Designing a nanobody against a Pseudomonas phage tail assembly chaperone-like protein

The target is a Pseudomonas protein containing a phage tail assembly chaperone-like domain, and the sequence used here may be only one domain of it. The site of interest lies along a helix and the proline-rich loop leading into it, with other parts of the chain close by.

Target sequence: MFAKWIEEDGRFAFELTDNGGIEISDDEHAALFEPHQMVKIIGRGVDGRPELQDPPQPTADELAAIERTWRDNQLSLTDGVVTRHRDELEDGSETTLTATQYAELQTYRRVLRGWPESGEFPLKEHRPVAPSWLAIQSQ

The binder is a nanobody (VHH) of 117 residues, with this starting sequence: QVQLVESGGGLVQPGGSLRLSCAASRSLSEYIMLGWYRQAPGKERESVASHVEGVGTIYADSVKGRFTISRDNAKNTVYLQMNSLKPEDTAVYYCTTVPYGYSPWSWGQGTQVTVSS

Backbone model:
């Protein structure tokens, strides 16, 4: 397998036949494309060989924007649950949620509204945690 | 597992324009963020333009007013229109996407842009 750096594209081209690039083993090639590598990119090492490199750091603005959209989506997905519970109460019907579950949901939604002002914002590992019984499932 | 393929790079004179394309193998609606990063020789890869669904577009200060990110959902393609190009815009430009699960980020192979007289 041959790895040729393409200056025009800023990337390696991999070919089985000699393309004027650096010869790499099949094992080296497979390691570059291994699917369990979480977030790595193929870059040019100091020796000119292809190597896996860490991705760039996200900007604070990008992280904050992503977290605001996530928060808004969680509120949107739970709006219908709130509306259904209130309609059931008004109609005198047996409610889908218990009073305790509804209170937990309202607590979750309050914490979501305050997420951008939290000291942990925008760190996704510190997102508000949905009640375990809530079917929308956090992503 | 999304494949991202950048194209449209090349050599251009200062003050010129280029339009980069990034073809995605999946629907763009699956992603919370679509973006362009760049890496100049000897420098770290840096954000250029990002579109975050529901919030809007973020540009690096160095490109505001000159670059525009856009998309064509029917073609699953993200664009970067680069106007009034400067030598300091010379870099490999990478397309990136972030799914609603927020991990992992996906990256294209990059396309070279060279701004030189």
């Amino acid at each position: 397998m041959f790895a040729k750096w393409i200056e025009e594209d800023g990337r390696f081209a991999f070919e089985l036949t000699d393309n004027g690039g650096i010869e790499i083993s099949d094992d080296e090639h497979a390691a570059l494309f291994e699917p369990h590598q979480m977030v790595k990119i193929i870059g040019r090492g100091v020796d000119g060989r292809p190597e896996l490199q860490d991705p760039p750091q996200p900007t604070a603005d990008e992280l904050a924007a992503i977290e605001r959209t996530w928060r808004d989506n969680q509120l949107s997905l739970t709006d219908g649950v709130v509306t259904r519970h209130r309609d059931e109460l008004e109609d005198g019907s047996e409610t889908t949620l218990t009073a305790t579950q509804y209170a937990e949901l309202q607590t979750y939604r309050r914490v979501l509204r305050g997420w951008p002002e939290s000291g942990e914002f925008p760190l996704k590992e510190h997102r508000p945690v949905a009640p375990s019984w809530l079917a929308i499932q956090s992503q | 597992q999304v494949q991202l393929v950048e194209s449209g790079g090349g050599l251009v004179q200062p003050g010129g324009s280029l339009r980069l394309s990034c073809a995605a193998s999946r629907s763009l609606s699956e992603y919370i963020m679509l973006g362009w990063y760049r890496q100049a020789p000897g420098k770290e890869r840096e954000s250029v333009a990002s579109h975050v669904e529901g919030v809007g577009t973020i540009y690096a200060d160095s490109v505001k007013g000159r670059f525009t990110i856009s998309r064509d959902n029917a073609k699953n393609t993200v664009y970067l229109q680069m106007n009034s190009l400067k030598p300091e815009d010379t870099a490999v430009y990478y397309c990136t996407t972030v799914p609603y699960g927020y991990s992992p980020w996906s990256w294209g192979q990059g396309t070279q842009v060279t701004v030189s007289s």

Residues are numbered sequentially along each chain, not by an antibody scheme. All structures and binding outcomes here come from computation, and none from experiment. Each variant is built on the incumbent, the best design so far, and compared with it. The first incumbent is the starting design, which has no reliable pose on the target.

The first variant is V52M, which lengthens a hydrophobic side chain in the binder's CDR2. With the starting pose unsettled, V52 has no known partner. The variant ranks lower and is dropped. It too lacks a dependable pose, so there are no contacts to explain the difference.

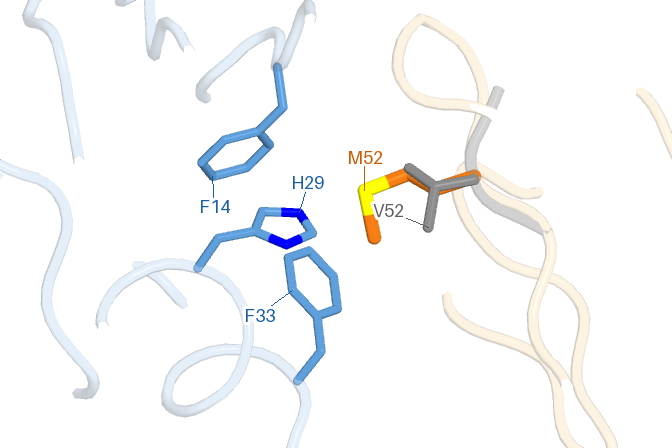
V52M near target F14, H29 and F33, with the designs superimposed and, as in all close-ups, the old side chain gray, the new one orange and target residues blue. Only one of the repeated predictions is pictured each time, with dashes for its possible hydrogen bonds; some don't hold up in repeat predictions, and the text doesn't count them.

S50H/G101S/W105S puts a histidine into CDR2 and two serines into CDR3, all at positions with no established contacts. Predicted affinity is lower, and the starting design stays. The binder's placement remains uncertain, and the loss cannot be assigned to any one replacement.

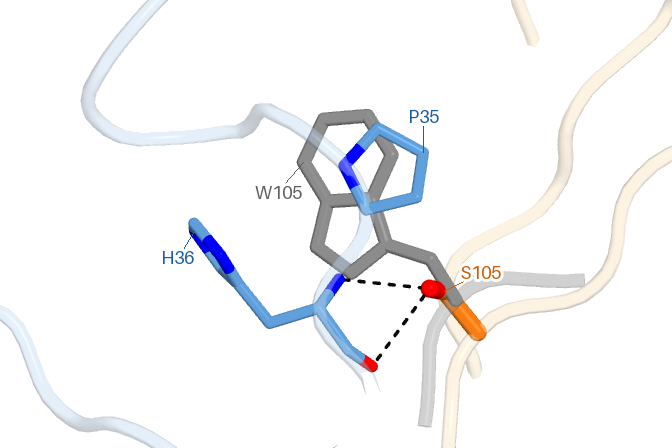
W105S near target P35 and H36, with the designs superimposed.

Y100I exchanges an aromatic CDR3 residue, whose partners are likewise unknown, for a branched aliphatic one. This is predicted to impair binding and is not kept. No trustworthy pose emerges to show why.

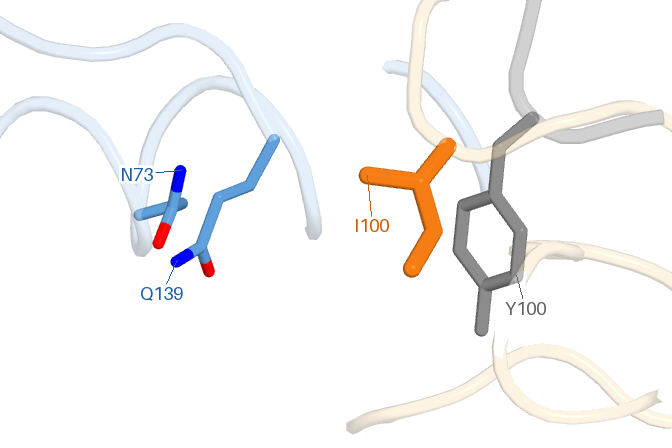
Y100I, drawn with target N73 and Q139.

M33Y/E53N/I58H adds a ring in CDR1, removes a negative charge in CDR2 and makes another CDR2 position more polar. None of the old residues can yet be placed against the target. The variant is predicted to bind worse and is discarded. Its pose is also unresolved, leaving the cause open.

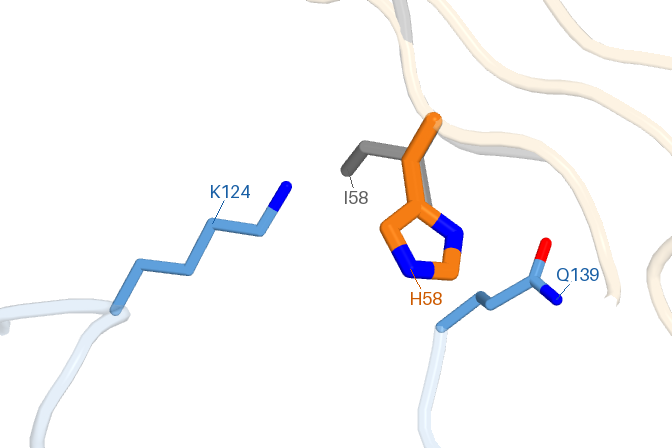
I58H near target K124 and Q139, with the designs superimposed.

I32V shortens a CDR1 side chain, so far without defined contacts, by one carbon. It ranks higher and becomes the incumbent. The binder now has a credible pose, in which V32 rests against I66 and T69 of the target helix. Valine suits the nonpolar surface of an isoleucine and a threonine methyl group, and its smaller size may let CDR1 settle there more easily, though there is no earlier pose to check this against.

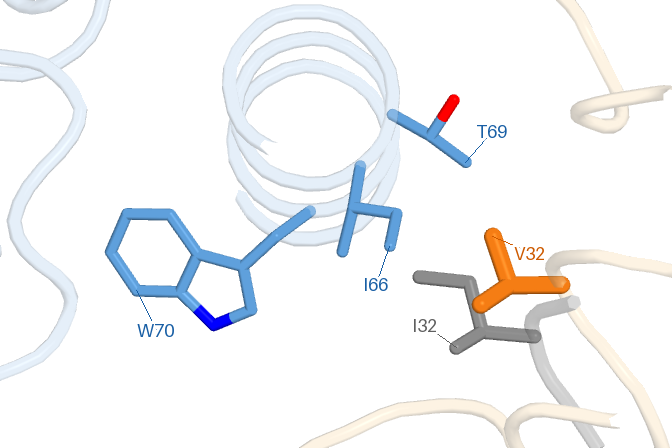
I32V, drawn with target I66, T69 and W70.

W105M changes a CDR3 tryptophan that lies against target P58, in the loop before the helix. The replacement is predicted to improve binding by a large margin and is carried forward. M105 touches both Q57 and P58, and the whole pose shifts. Binder V98 now meets target I66, Y100 reaches Q139, and the G101 backbone forms a hydrogen bond to K124. In exchange, the framework residues Y37, R45 and Q109 lose their contacts with target P56, I41 and R11, respectively. A slim, flexible methionine probably follows the loop more closely than a rigid indole can, allowing CDR3 to seat differently. The gain may owe as much to that rearrangement as to the local contact.

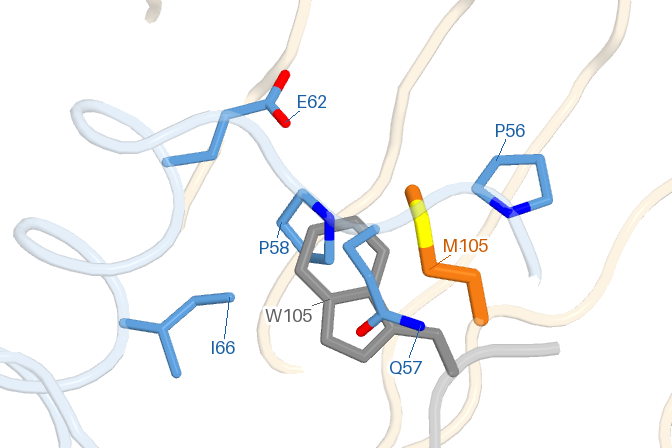
W105M, drawn with target P56, Q57, P58, E62 and I66.

E30D shortens an acidic CDR1 residue that has no consistent contact with the target. It is predicted to be harmless but brings no gain, so the incumbent stands. D30 also stays clear of the target, and the charge is the same, which plausibly explains the indifference.

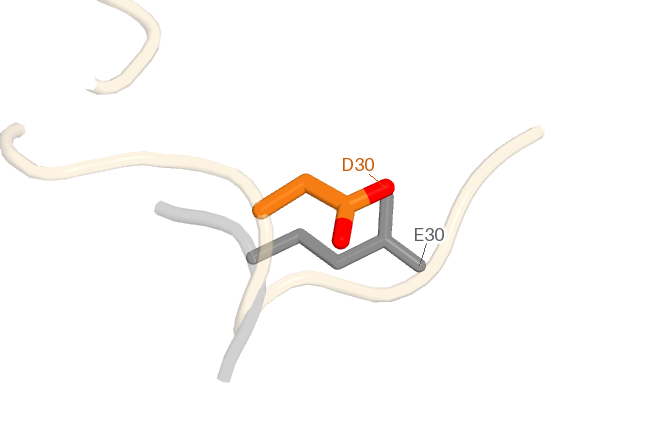
E30D, with no target residue near enough to be drawn.

S50F/G101E/Y102I alters CDR2 and CDR3 together. Binder S50 sits against target E62 and forms a hydrogen bond with it, the G101 backbone bonds to K124, and Y102 just grazes that lysine. The variant ranks far lower and is rejected. It has no reliable pose. Phenylalanine cannot donate a hydrogen bond and may crowd E62, while replacing glycine could restrict the shape of CDR3, but the effects cannot be separated. Any attraction between the new glutamate and K124 is evidently not enough to rescue the combination.

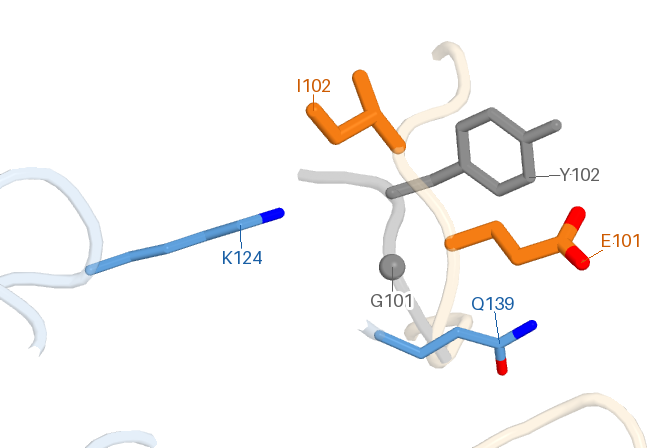
G101E and Y102I near target K124 and Q139, with the designs superimposed.

I58L moves the branch point of a CDR2 side chain that lies across target D61 and E62. Predicted affinity is about the same, and isoleucine is retained. L58 covers the same residues, so either shape appears to fit against the carbon portions of these acidic side chains. The backbone hydrogen bond from binder G101 to target K124 disappears without evident cost, suggesting that it contributes little.

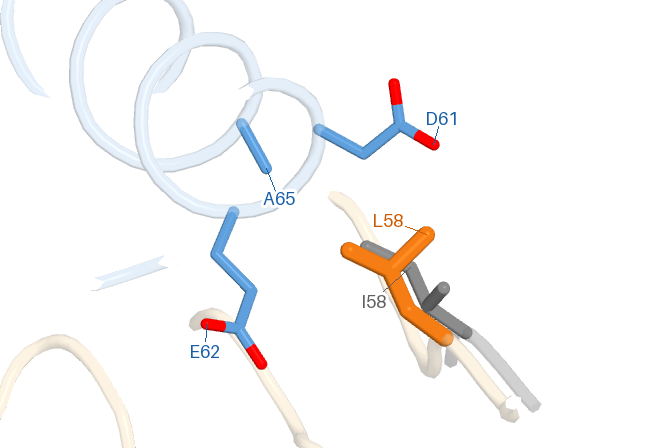
I58L, drawn with target D61, E62 and A65.

V55S/Y100F/G101Y again involves both CDR2 and CDR3. In the incumbent, V55 rests on target A65, Y100 on Q139, and G101 makes its backbone bond to K124. The combination is predicted to bind better and becomes the new incumbent. S55 stays against A65 and adds hydrogen bonds to that residue's backbone and to T69. F100 only brushes T69 and N73, and Y101 has no lasting contact. The serine is the most plausible source of the gain, since a small hydroxyl side chain can reach polar groups on the helix that valine cannot bond to. It is not tested alone, however, so the credit remains shared.

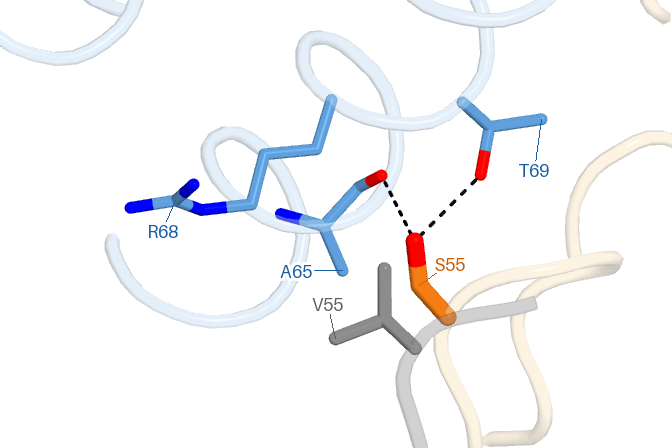
V55S, drawn with target A65, R68 and T69.

V52M is now tried in a binder with a defined pose, where V52 nestles against target A65 and I66. The replacement is predicted to be harmful, and valine stays. M52 keeps those partners and extends to T69, while binder F100 settles against T69, W70 and N73. But the hydrogen bond from the binder's E53 backbone to T69 is lost, and S55 neither touches A65 nor bonds to its backbone. The longer side chain seems to push the tip of CDR2 away from the helix, and the added packing does not appear to repay the lost hydrogen bonds.

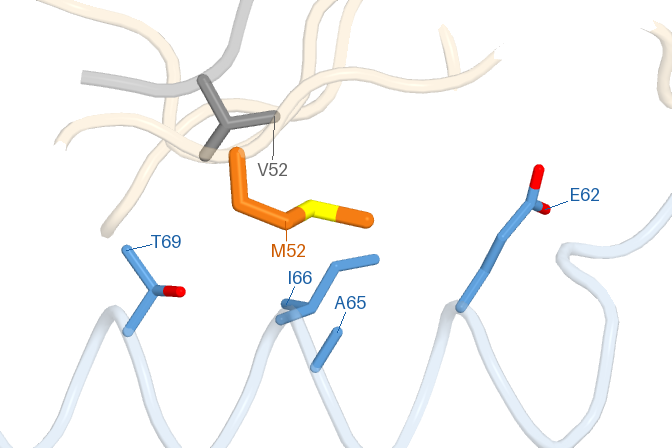
V52M, drawn with target E62, A65, I66 and T69.

S50G removes the CDR2 side chain that both touches target E62 and hydrogen-bonds to it. The variant ranks lower and is set aside. G50 makes only marginal contact with the glutamate. This single replacement supports a real role for the serine in the model, probably because a carboxylate enclosed by the binder needs hydrogen-bond donors. The earlier variants with histidine or phenylalanine here fit a preference for a small donor, although both carry other changes.

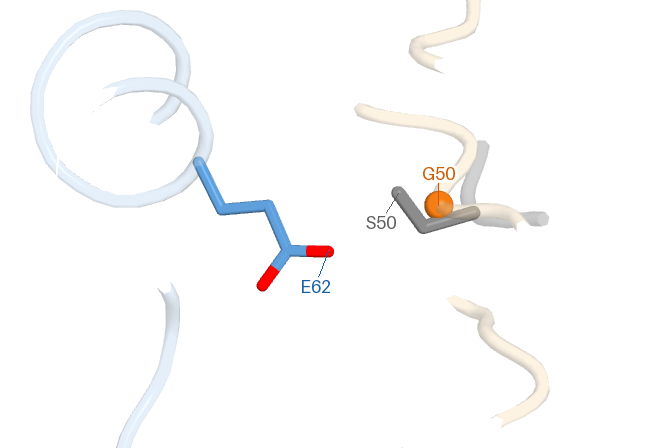
S50G, drawn with target E62.

F100Y restores the hydroxyl to a CDR3 ring that only skims target T69 and N73. Predicted binding is essentially unchanged, so F100 remains. Y100 lightly touches those residues and Q139, and the neighboring Y101 comes to rest on Q139. The hydroxyl seems to matter little at this edge of the interface. This also suggests that Y100F did not drive the earlier gain from V55S/Y100F/G101Y.

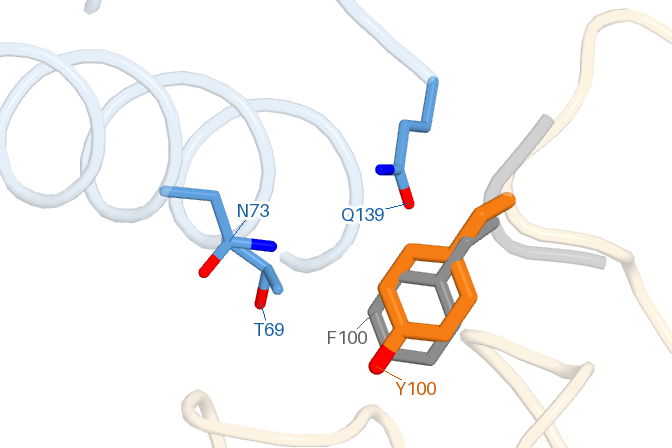
F100Y, drawn with target T69, N73 and Q139.

V52M/F100Y/M105F enlarges V52, which lies on target A65 and I66, the lightly engaged F100 near T69 and N73, and M105, which lies on Q57 and P58. Predicted affinity is far lower, and the incumbent is kept. The binder can no longer be placed with confidence. On their own, V52M is plainly unfavorable and F100Y is neutral, so the size of the drop casts suspicion on M105F. A rigid ring may fit the loop poorly, as tryptophan apparently does, but the replacements could also be compounding one another.

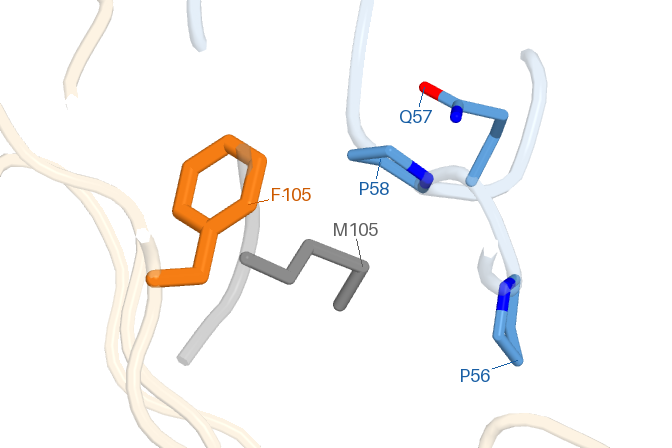
M105F near target P56, Q57 and P58, with the designs superimposed.

V32I/I58Y/F100Y returns two positions to their starting residues and puts a ring at position 58. Beforehand, V32 contacts target I66 and T69, I58 covers D61 and E62, and F100 grazes T69 and N73. The variant is predicted to bind worse and is not adopted. I32 keeps the valine's partners and Y100 rests on Q139, but Y58 has no stable contact. Lost packing at position 58 is a likely cause. The reversal of the helpful I32V may also contribute, and this variant cannot distinguish the two.

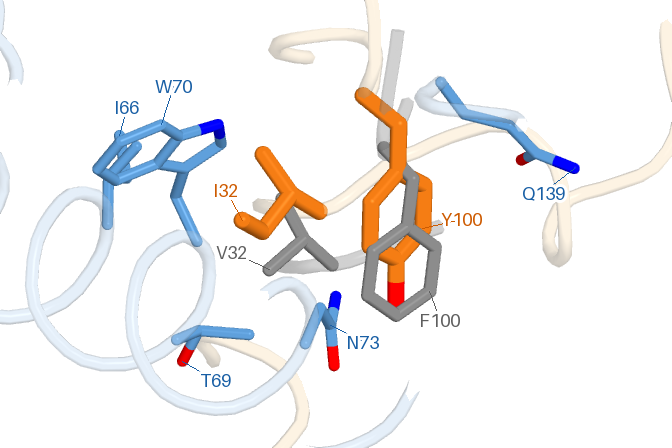
V32I and F100Y, drawn with target I66, T69, W70, N73 and Q139.

The best design overall is I32V/V55S/Y100F/G101Y/W105M. It ranks far higher than the start, and its predicted interface is of moderate confidence.

Final sequence: QVQLVESGGGLVQPGGSLRLSCAASRSLSEYVMLGWYRQAPGKERESVASHVEGSGTIYADSVKGRFTISRDNAKNTVYLQMNSLKPEDTAVYYCTTVPFYYSPMSWGQGTQVTVSS

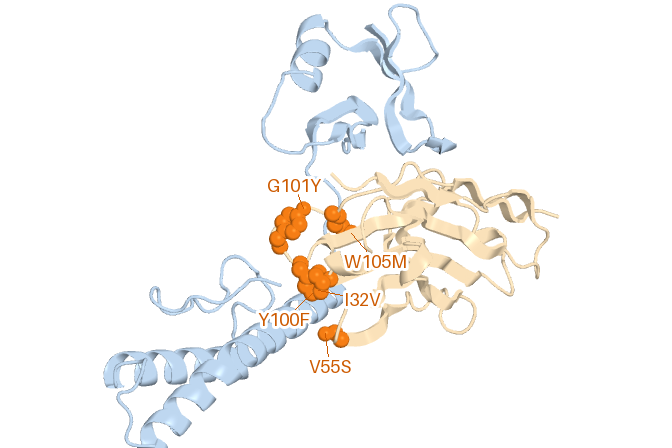
The final complex, with the target pale blue, the binder pale orange and side chains that differ from the start as orange spheres.

The predictions favor a binder that fits the target helix closely with compact side chains. Target E62 takes hydrogen bonds from binder Y37, S47 and S50, and the serine at 50 is the one shown to matter by a single replacement. The patch formed by target A65, I66 and T69 is covered by binder V32, M33, V52 and V98, with valine preferred to a longer residue at 32 and 52. At the tip of CDR2, S55 bonds to A65 and T69, and the E53 backbone also bonds to T69. Position 58 accepts isoleucine or leucine over D61 and E62. On the target loop, a flexible methionine at 105 is favored against Q57 and P58, with framework R45 and W107 on P56.

The periphery looks more permissive: binder position 30 takes either acidic residue, position 100 takes phenylalanine or tyrosine, and the backbone bond to target K124 appears dispensable, though Y102 still lies against that lysine. The predictions argue against removing the hydroxyl at 50, lengthening 52 or returning tryptophan to 105. On weaker evidence from combined replacements, they also argue against rings at 50 and 58 and phenylalanine at 105.